# Nanobody side chains on a Bacillota response regulator

The target is a response regulator transcription factor from Bacillota, possibly a single domain of it, and the binder is a nanobody. Residues are numbered sequentially along each chain as shown.

Target sequence: MKNDESITFTTNERKFVNKLFYIDKIKNNSNKEILSKREKEVLQVLSQGLSNKEIAENLNISLATVKTHIIKIYSKLNVSSRVQAVEKAKKLSLL

Starting nanobody: EVQLLESGGGLVQPGGSLRLSCAASGRTFSDLVMAWFRQAPGKERELVSEILLDGITKYADSVKGRFTISRDNSKNTLYLQMNSLKPEDTAVYYCNALDFGDDGIVEYWGQGTLVTVSS

Predicted starting complex, target first:
């Protein structure tokens, strides 16, 4: 019932992620996709193929902190997966 | 893998209060972005409140000052304290969780709990 129906389809289209108040505020600022220094650091390590746990160990921060940065990265790049984030970052010359 | 079960709904008079609970089971609760949504009859489901991993909370304008979202990671439970309830708050309330995992974003929904605000 949970994610194996039309909801899963909708989730893959990022409709629910785009409904978060945080993401809505970022979208109102055209051309403001500026990553912080820590977000760039996380993105760099993420692009090397490390899991969230491995990123946490590499940067000596908690798993929750890694995910907080990932949420902000995904929001600022308007993406919903690791592959999309890396592809978008390459197009924007952030890597 | 994560199951969400809401409780605490019911019939209440305008001006009254209710506290909704959402019990999470299956996995680690503390790394999920949690939210409450609601769906009034004949309307689309709307975001009511969210709580991020760093504890930042956000609210729809229509509930600001009246509703408080909170979580207790030791009990794997999300709460929505609803005060000064209005007939416009009548809806089925849904618990929602997002896991920002290695393979993408996974979303979980509860079954919903009905809140009716009526004299």

Every structure and binding effect described here is computed, not measured.

## CDR1, CDR2 and the end of CDR3

V33L with V106Q likely disfavors complex formation, by prediction, so the starting design remains the incumbent. In it, the binder's V33, in CDR1, lightly meets the target's I71, while V106, late in CDR3, has no lasting partner. The model of the new pair is too uncertain to read contacts from. Leucine is larger than valine and may fit less well near I71, but the contacts cannot confirm that or separate the two swaps.

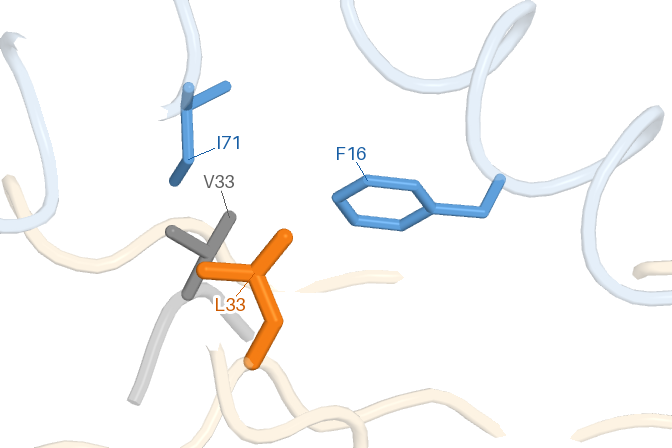
Close-up of V33L near the target's F16 and I71, with the old side chain in gray, the new one in orange and the target's residues in blue. The close-ups each come from a single predicted structure, whose polar contacts are dashed; the description keeps to bonds found in a majority of the models.

The next candidate pairs D54N in CDR2 with I105P in CDR3. Flag on D54N plus I105P: possible large affinity loss, as predicted, and the incumbent stays. D54 sits loosely beside the target's T68 and K72, and asparagine removes its negative charge. I105 rests against the target's V17, Y74 and S80. Again the new interface is not modelled reliably. Proline is stiff and offers less greasy surface than isoleucine, a plausible problem at 105, though D54N may contribute.

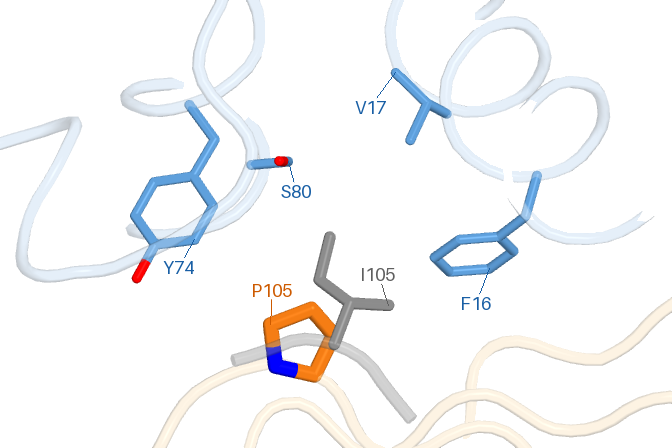
Close-up of I105P with the target's F16, V17, Y74 and S80.

## CDR2 beside F21 and K25

K58R with Y59H, within the binding region of the binder, has a neutral predicted influence on binding to the target. The incumbent is kept. K58 lies against the target's F21 with its positive charge near that of K25, and R58 still covers F21. Y59 and its histidine replacement both touch F21 only lightly. The likely reason for so little change is that one long, positive side chain replaces another at 58.

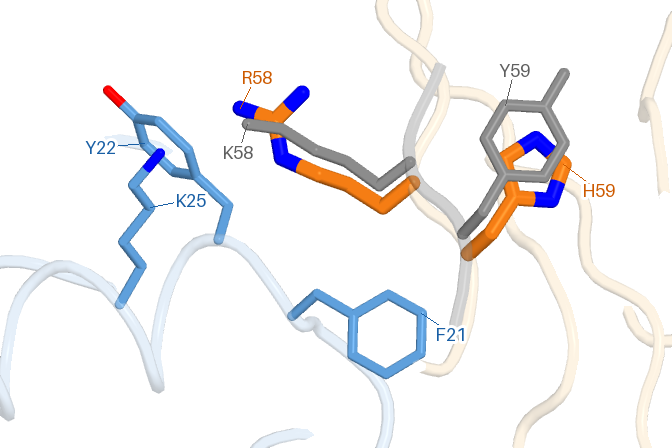
Close-up of K58R and Y59H with the target's F21, Y22 and K25.

If you make L53I and K58N in this binder, binding to the target is predicted to go up, and this candidate becomes the incumbent. Both positions are in CDR2. L53 covers the target's K67 and I71; I53 keeps both and adds A64. N58 still lies on F21, but now hydrogen-bonds to K25 instead of bringing a second positive charge near it. Losing that like-charge clash probably helps, although L53I may share the credit.

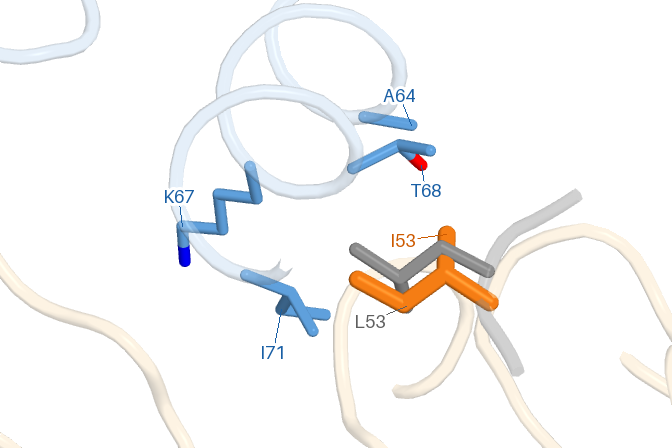
Close-up of L53I with the target's A64, K67, T68 and I71.

## CDR3 across the helices and loops

Now N96R and F100Y, both in CDR3, are added to the incumbent. Binding strength for this variant seems far higher than for the incumbent, by prediction, and it takes over that role. N96 had no lasting target partner; the R96 side chain hydrogen-bonds to the backbone of the target's F16 and K19. Y100 keeps what F100 had: contact with I70, I71 and Y74, and a hydrogen bond from its own backbone to N52. Arginine's longer reach is therefore the more visible change, but the swaps were not tested apart.

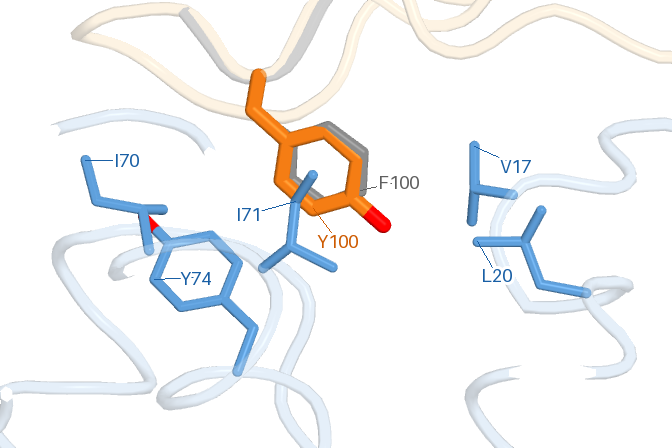
Close-up of F100Y with the target's V17, L20, I70, I71 and Y74.

L98I with D102L likely disfavors complex formation strongly, according to the prediction, and the incumbent holds. L98 nestles against the target's V17 and L20. D102 is a polar anchor: it meets S51, hydrogen-bonds to N52, and pairs its negative charge with R82. No trustworthy interface is modelled after the swaps. Leucine can neither form that charge pair nor make side-chain hydrogen bonds, a likely cost at 102; the share due to L98I is unknown.

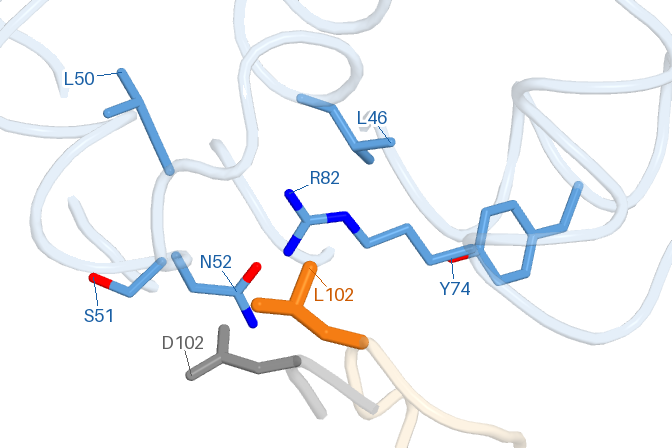
Close-up of D102L with the target's L46, L50, S51, N52, Y74 and R82.

For the same CDR3 loop, consider G101T and I105L. Flag on G101T plus I105L: possible affinity loss, as predicted, so the incumbent is unchanged. T101 brushes the target's N52 much as G101 did. L105 keeps V17 and S80 and gains a backbone-to-backbone hydrogen bond with S80, but leaves Y74. Elsewhere, the binder's I53 loses I71 and D102 loses its charge pair with R82. The added bulk at 101 may disturb the loop, but the contacts do not settle the cause.

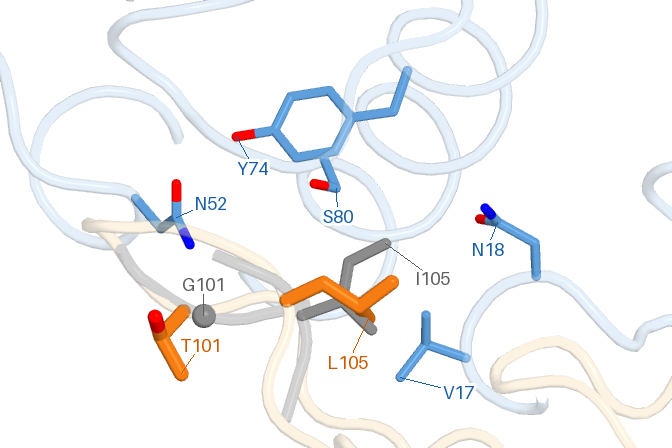
Close-up of G101T and I105L with the target's V17, N18, N52, Y74 and S80.

## CDR2 and CDR3 around F16

R96M with E107R, within the binding region of the binder, is predicted to disfavor binding to the target by a wide margin. The incumbent stays. M96 rests on the target's F16 but gives up R96's hydrogen bonds to the backbone of F16 and K19. E107 had covered F16 and V17 and bonded to V17's backbone; R107 turns instead to E13, with a salt bridge, and to the backbone of T8. That new charge pair apparently does not repay the lost contacts.

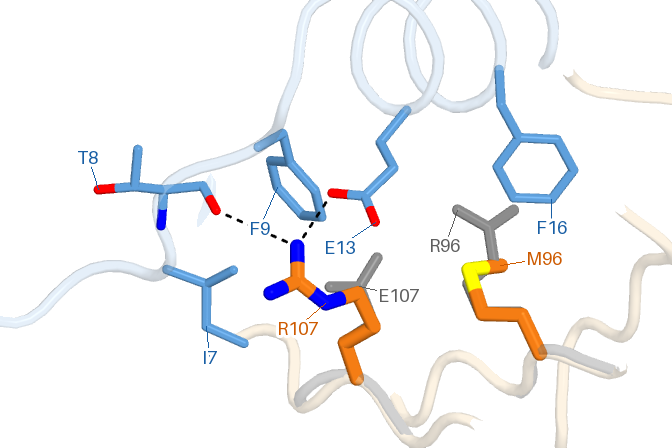
Close-up of R96M and E107R, the old binder laid onto the new pose, with the target's I7, T8, F9, E13 and F16.

If you make N58R and R96N in this binder, binding to the target is predicted to go down, leaving the incumbent in place. Neither new side chain finds a lasting partner: N58's contacts with the target's F21 and K25 vanish, as do R96's backbone bonds. The whole binder shifts, and E50 loses L20 and its bond to F21's backbone. Restoring a positive charge at 58, near K25, is a plausible drawback, with the shorter N96 another.

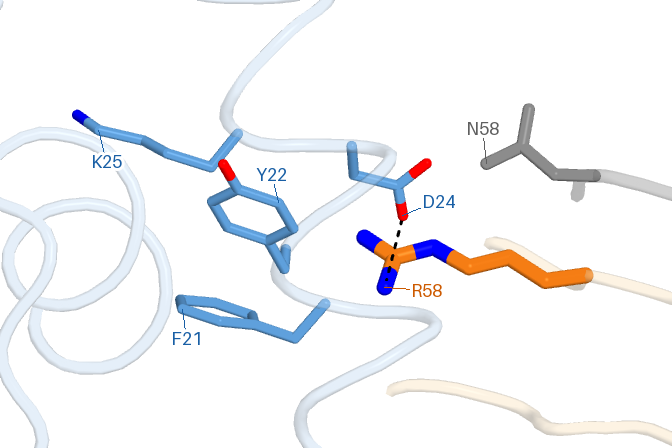
Close-up of N58R with the target's F21, Y22, D24 and K25.

Next come Y100F and G104L in CDR3. Binding strength for this variant seems lower than for the incumbent, by prediction, and the incumbent stands. F100 repeats every listed contact of Y100, so those contacts give no reason against it. L104 loses G104's light touch on the target's S80 and S81, perhaps because a greasy side chain suits those polar serines poorly. R96 also loses its bond to F16's backbone, and D102 its charge pair with R82.

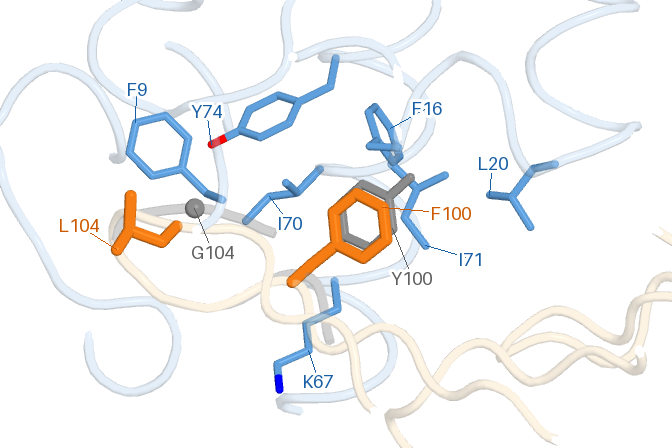
Close-up of Y100F and G104L with the target's F9, F16, L20, K67, I70, I71 and Y74.

N58H with R96E likely disfavors complex formation, with a large predicted penalty, and the incumbent is retained. H58 and E96 both lack lasting target contacts, so the links to F21, K25 and the backbone of F16 and K19 are gone. The binder settles in a shifted pose. Glutamate is shorter than arginine and oppositely charged, so it is probably a poor substitute at 96; histidine's share cannot be separated.

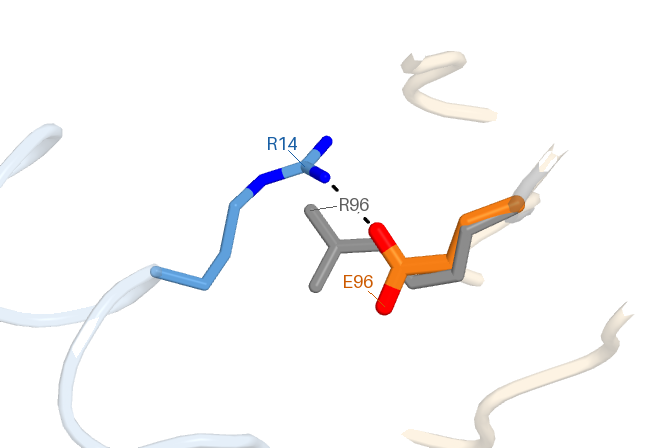
Close-up of R96E, the old binder laid onto the new pose, with the target's R14.

Another pairing joins N58L in CDR2 to E107S in CDR3. Flag on N58L plus E107S: possible large affinity loss, as predicted; the incumbent remains. L58 leaves the target's F21 and K25 for F16 and L20, while S107 only grazes N3 and S6. In the shifted pose, the binder's E50 comes close to the target's E13. Those two negative charges would repel, which may be part of the cost.

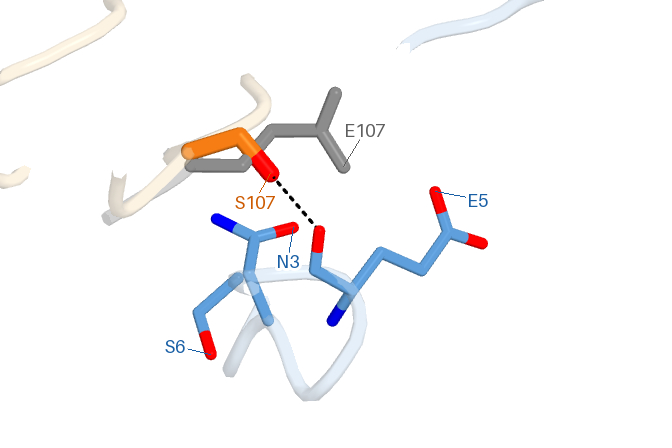
Close-up of E107S, the old binder laid onto the new pose, with the target's N3, E5 and S6.

## E50, Y100 and the end of CDR3

E50I with E107D, within the binding region of the binder, is predicted to disfavor binding to the target strongly. The incumbent is not replaced. E50, in CDR2, touches the target's L20 and F21 and hydrogen-bonds to the backbone of F21 and Y22. I50 moves to F9 and F16, and D107 has no lasting partner as the pose shifts. Isoleucine's side chain cannot hydrogen-bond, a likely weakness at 50, though E107D may also matter.

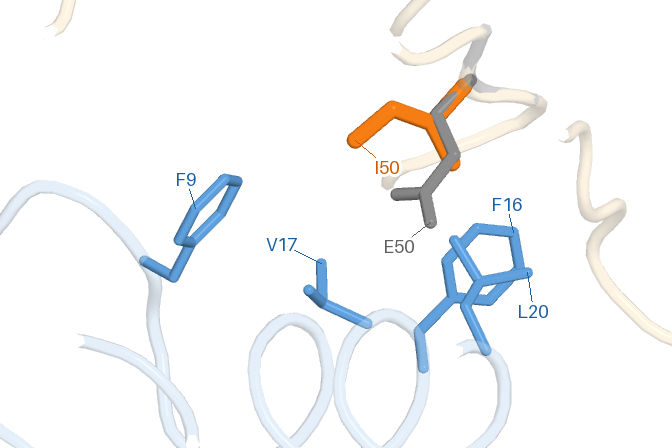
Close-up of E50I, the old binder laid onto the new pose, with the target's F9, F16, V17 and L20.

If you make Y100L and E107Y in this binder, binding to the target is predicted to go down, and the incumbent keeps its place. L100 still covers the target's I70, I71 and Y74 and adds K67, but its backbone bond to N52 disappears; G101 makes one instead. Y107 leaves F16 and V17 for N18. Tyrosine may be too bulky to sit where E107 did, though losing the aromatic ring at 100 could also count.

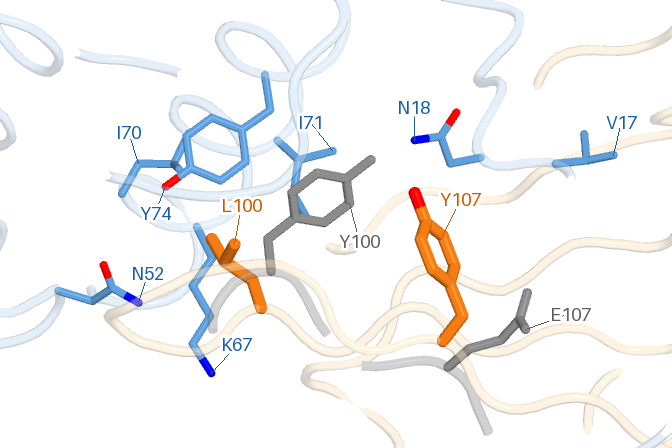
Close-up of Y100L and E107Y with the target's V17, N18, N52, K67, I70, I71 and Y74.

The following candidate carries G104E and E107L. Binding strength for this variant seems higher than for the incumbent, by prediction, and it becomes the new incumbent. E104 forms a salt bridge with the target's R14, where G104 had only brushed S80 and S81. L107 keeps F16 and V17 while giving up the bond to V17's backbone. D103 takes over the charge pair with R82 from D102. The added opposite-charge pair at R14 is a plausible benefit, but E107L may contribute too.

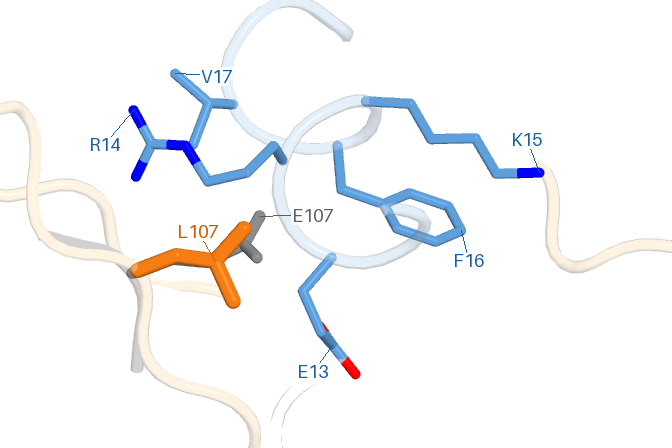
Close-up of E107L with the target's E13, R14, K15, F16 and V17.

R96N with I105L likely disfavors complex formation, with a large predicted loss, so the incumbent carries on. N96 makes no lasting target contact, probably because it is too short to replace arginine at the backbone of F16 and K19. L105 keeps V17, Y74 and S80, but its backbone bond moves from R14 to S80. The binder's D31, V33 and F37 also lose contacts with A64, I71 and K19, respectively.

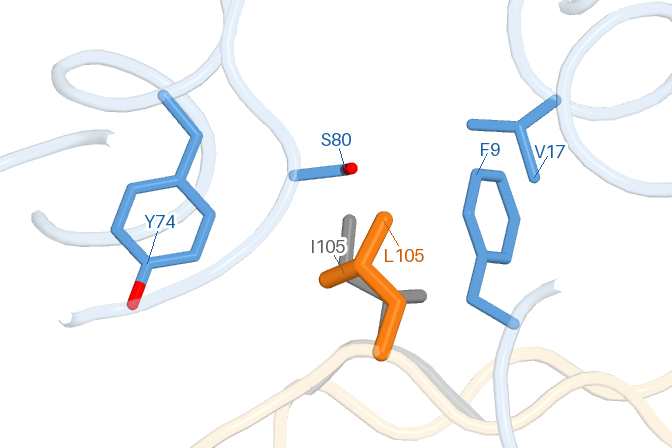
Close-up of I105L with the target's F9, V17, Y74 and S80.

E50K and L107T are then tried together. Flag on E50K plus L107T: possible large affinity loss, as predicted, and the incumbent is kept. K50 still meets the target's L20 but loses F21 and the backbone bonds to F21 and Y22. T107 loses F16 and V17, and the pose shifts. Threonine is smaller and more polar than leucine, so it may suit that greasy patch less well; the reversed charge at 50 is an equally open explanation.

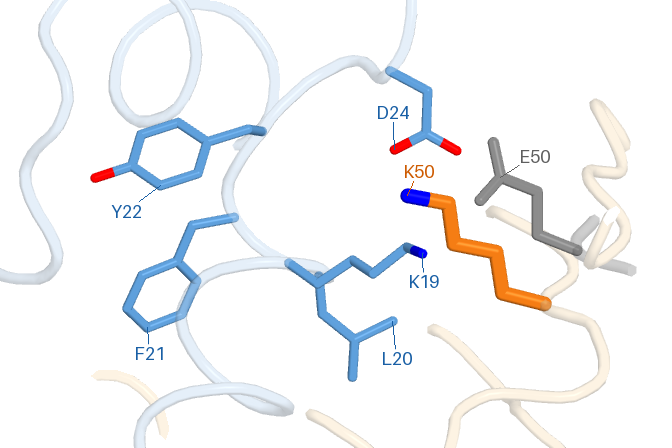
Close-up of E50K with the target's K19, L20, F21, Y22 and D24.

## The whole interface

The overall best is the candidate that introduced G104E and E107L, also carrying L53I, K58N, N96R and F100Y. It is predicted to bind far better than the start, with a confidently modelled interface.

Final nanobody: EVQLLESGGGLVQPGGSLRLSCAASGRTFSDLVMAWFRQAPGKERELVSEILIDGITNYADSVKGRFTISRDNSKNTLYLQMNSLKPEDTAVYYCRALDYGDDEIVLYWGQGTLVTVSS

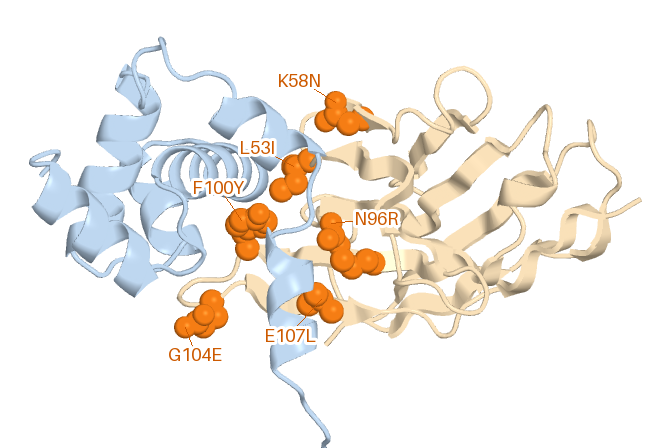
The whole final complex, target in pale blue and binder in pale orange, with side chains that differ from the start shown as orange spheres.

## What this target wants from a binder

The predictions favor greasy side chains over the target's hydrophobic patches: I53 by A64 and I71, L98 by V17 and L20, I105 by V17 and Y74, and L107 by F16 and V17. Tyrosine is the favored choice at 100, although its advantage over phenylalanine was never isolated and the contacts do not explain it.

Around that surface, polar groups need matching partners. Glutamate at 50 and arginine at 96 reach the target's backbone, aspartate at 102 holds N52, and a small, uncharged asparagine at 58 suits K25. Glutamate at 104 can pair with R14. D31 and D99 pair with K67, though neither was varied.

The predictions advise against replacing E50 or R96, restoring positive charge at 58, putting proline at 105, or losing D102's polar side chain. At 107, arginine, serine, aspartate, tyrosine and threonine all appear in weaker candidates. Most of these lessons come from paired swaps, so they are leanings rather than isolated effects.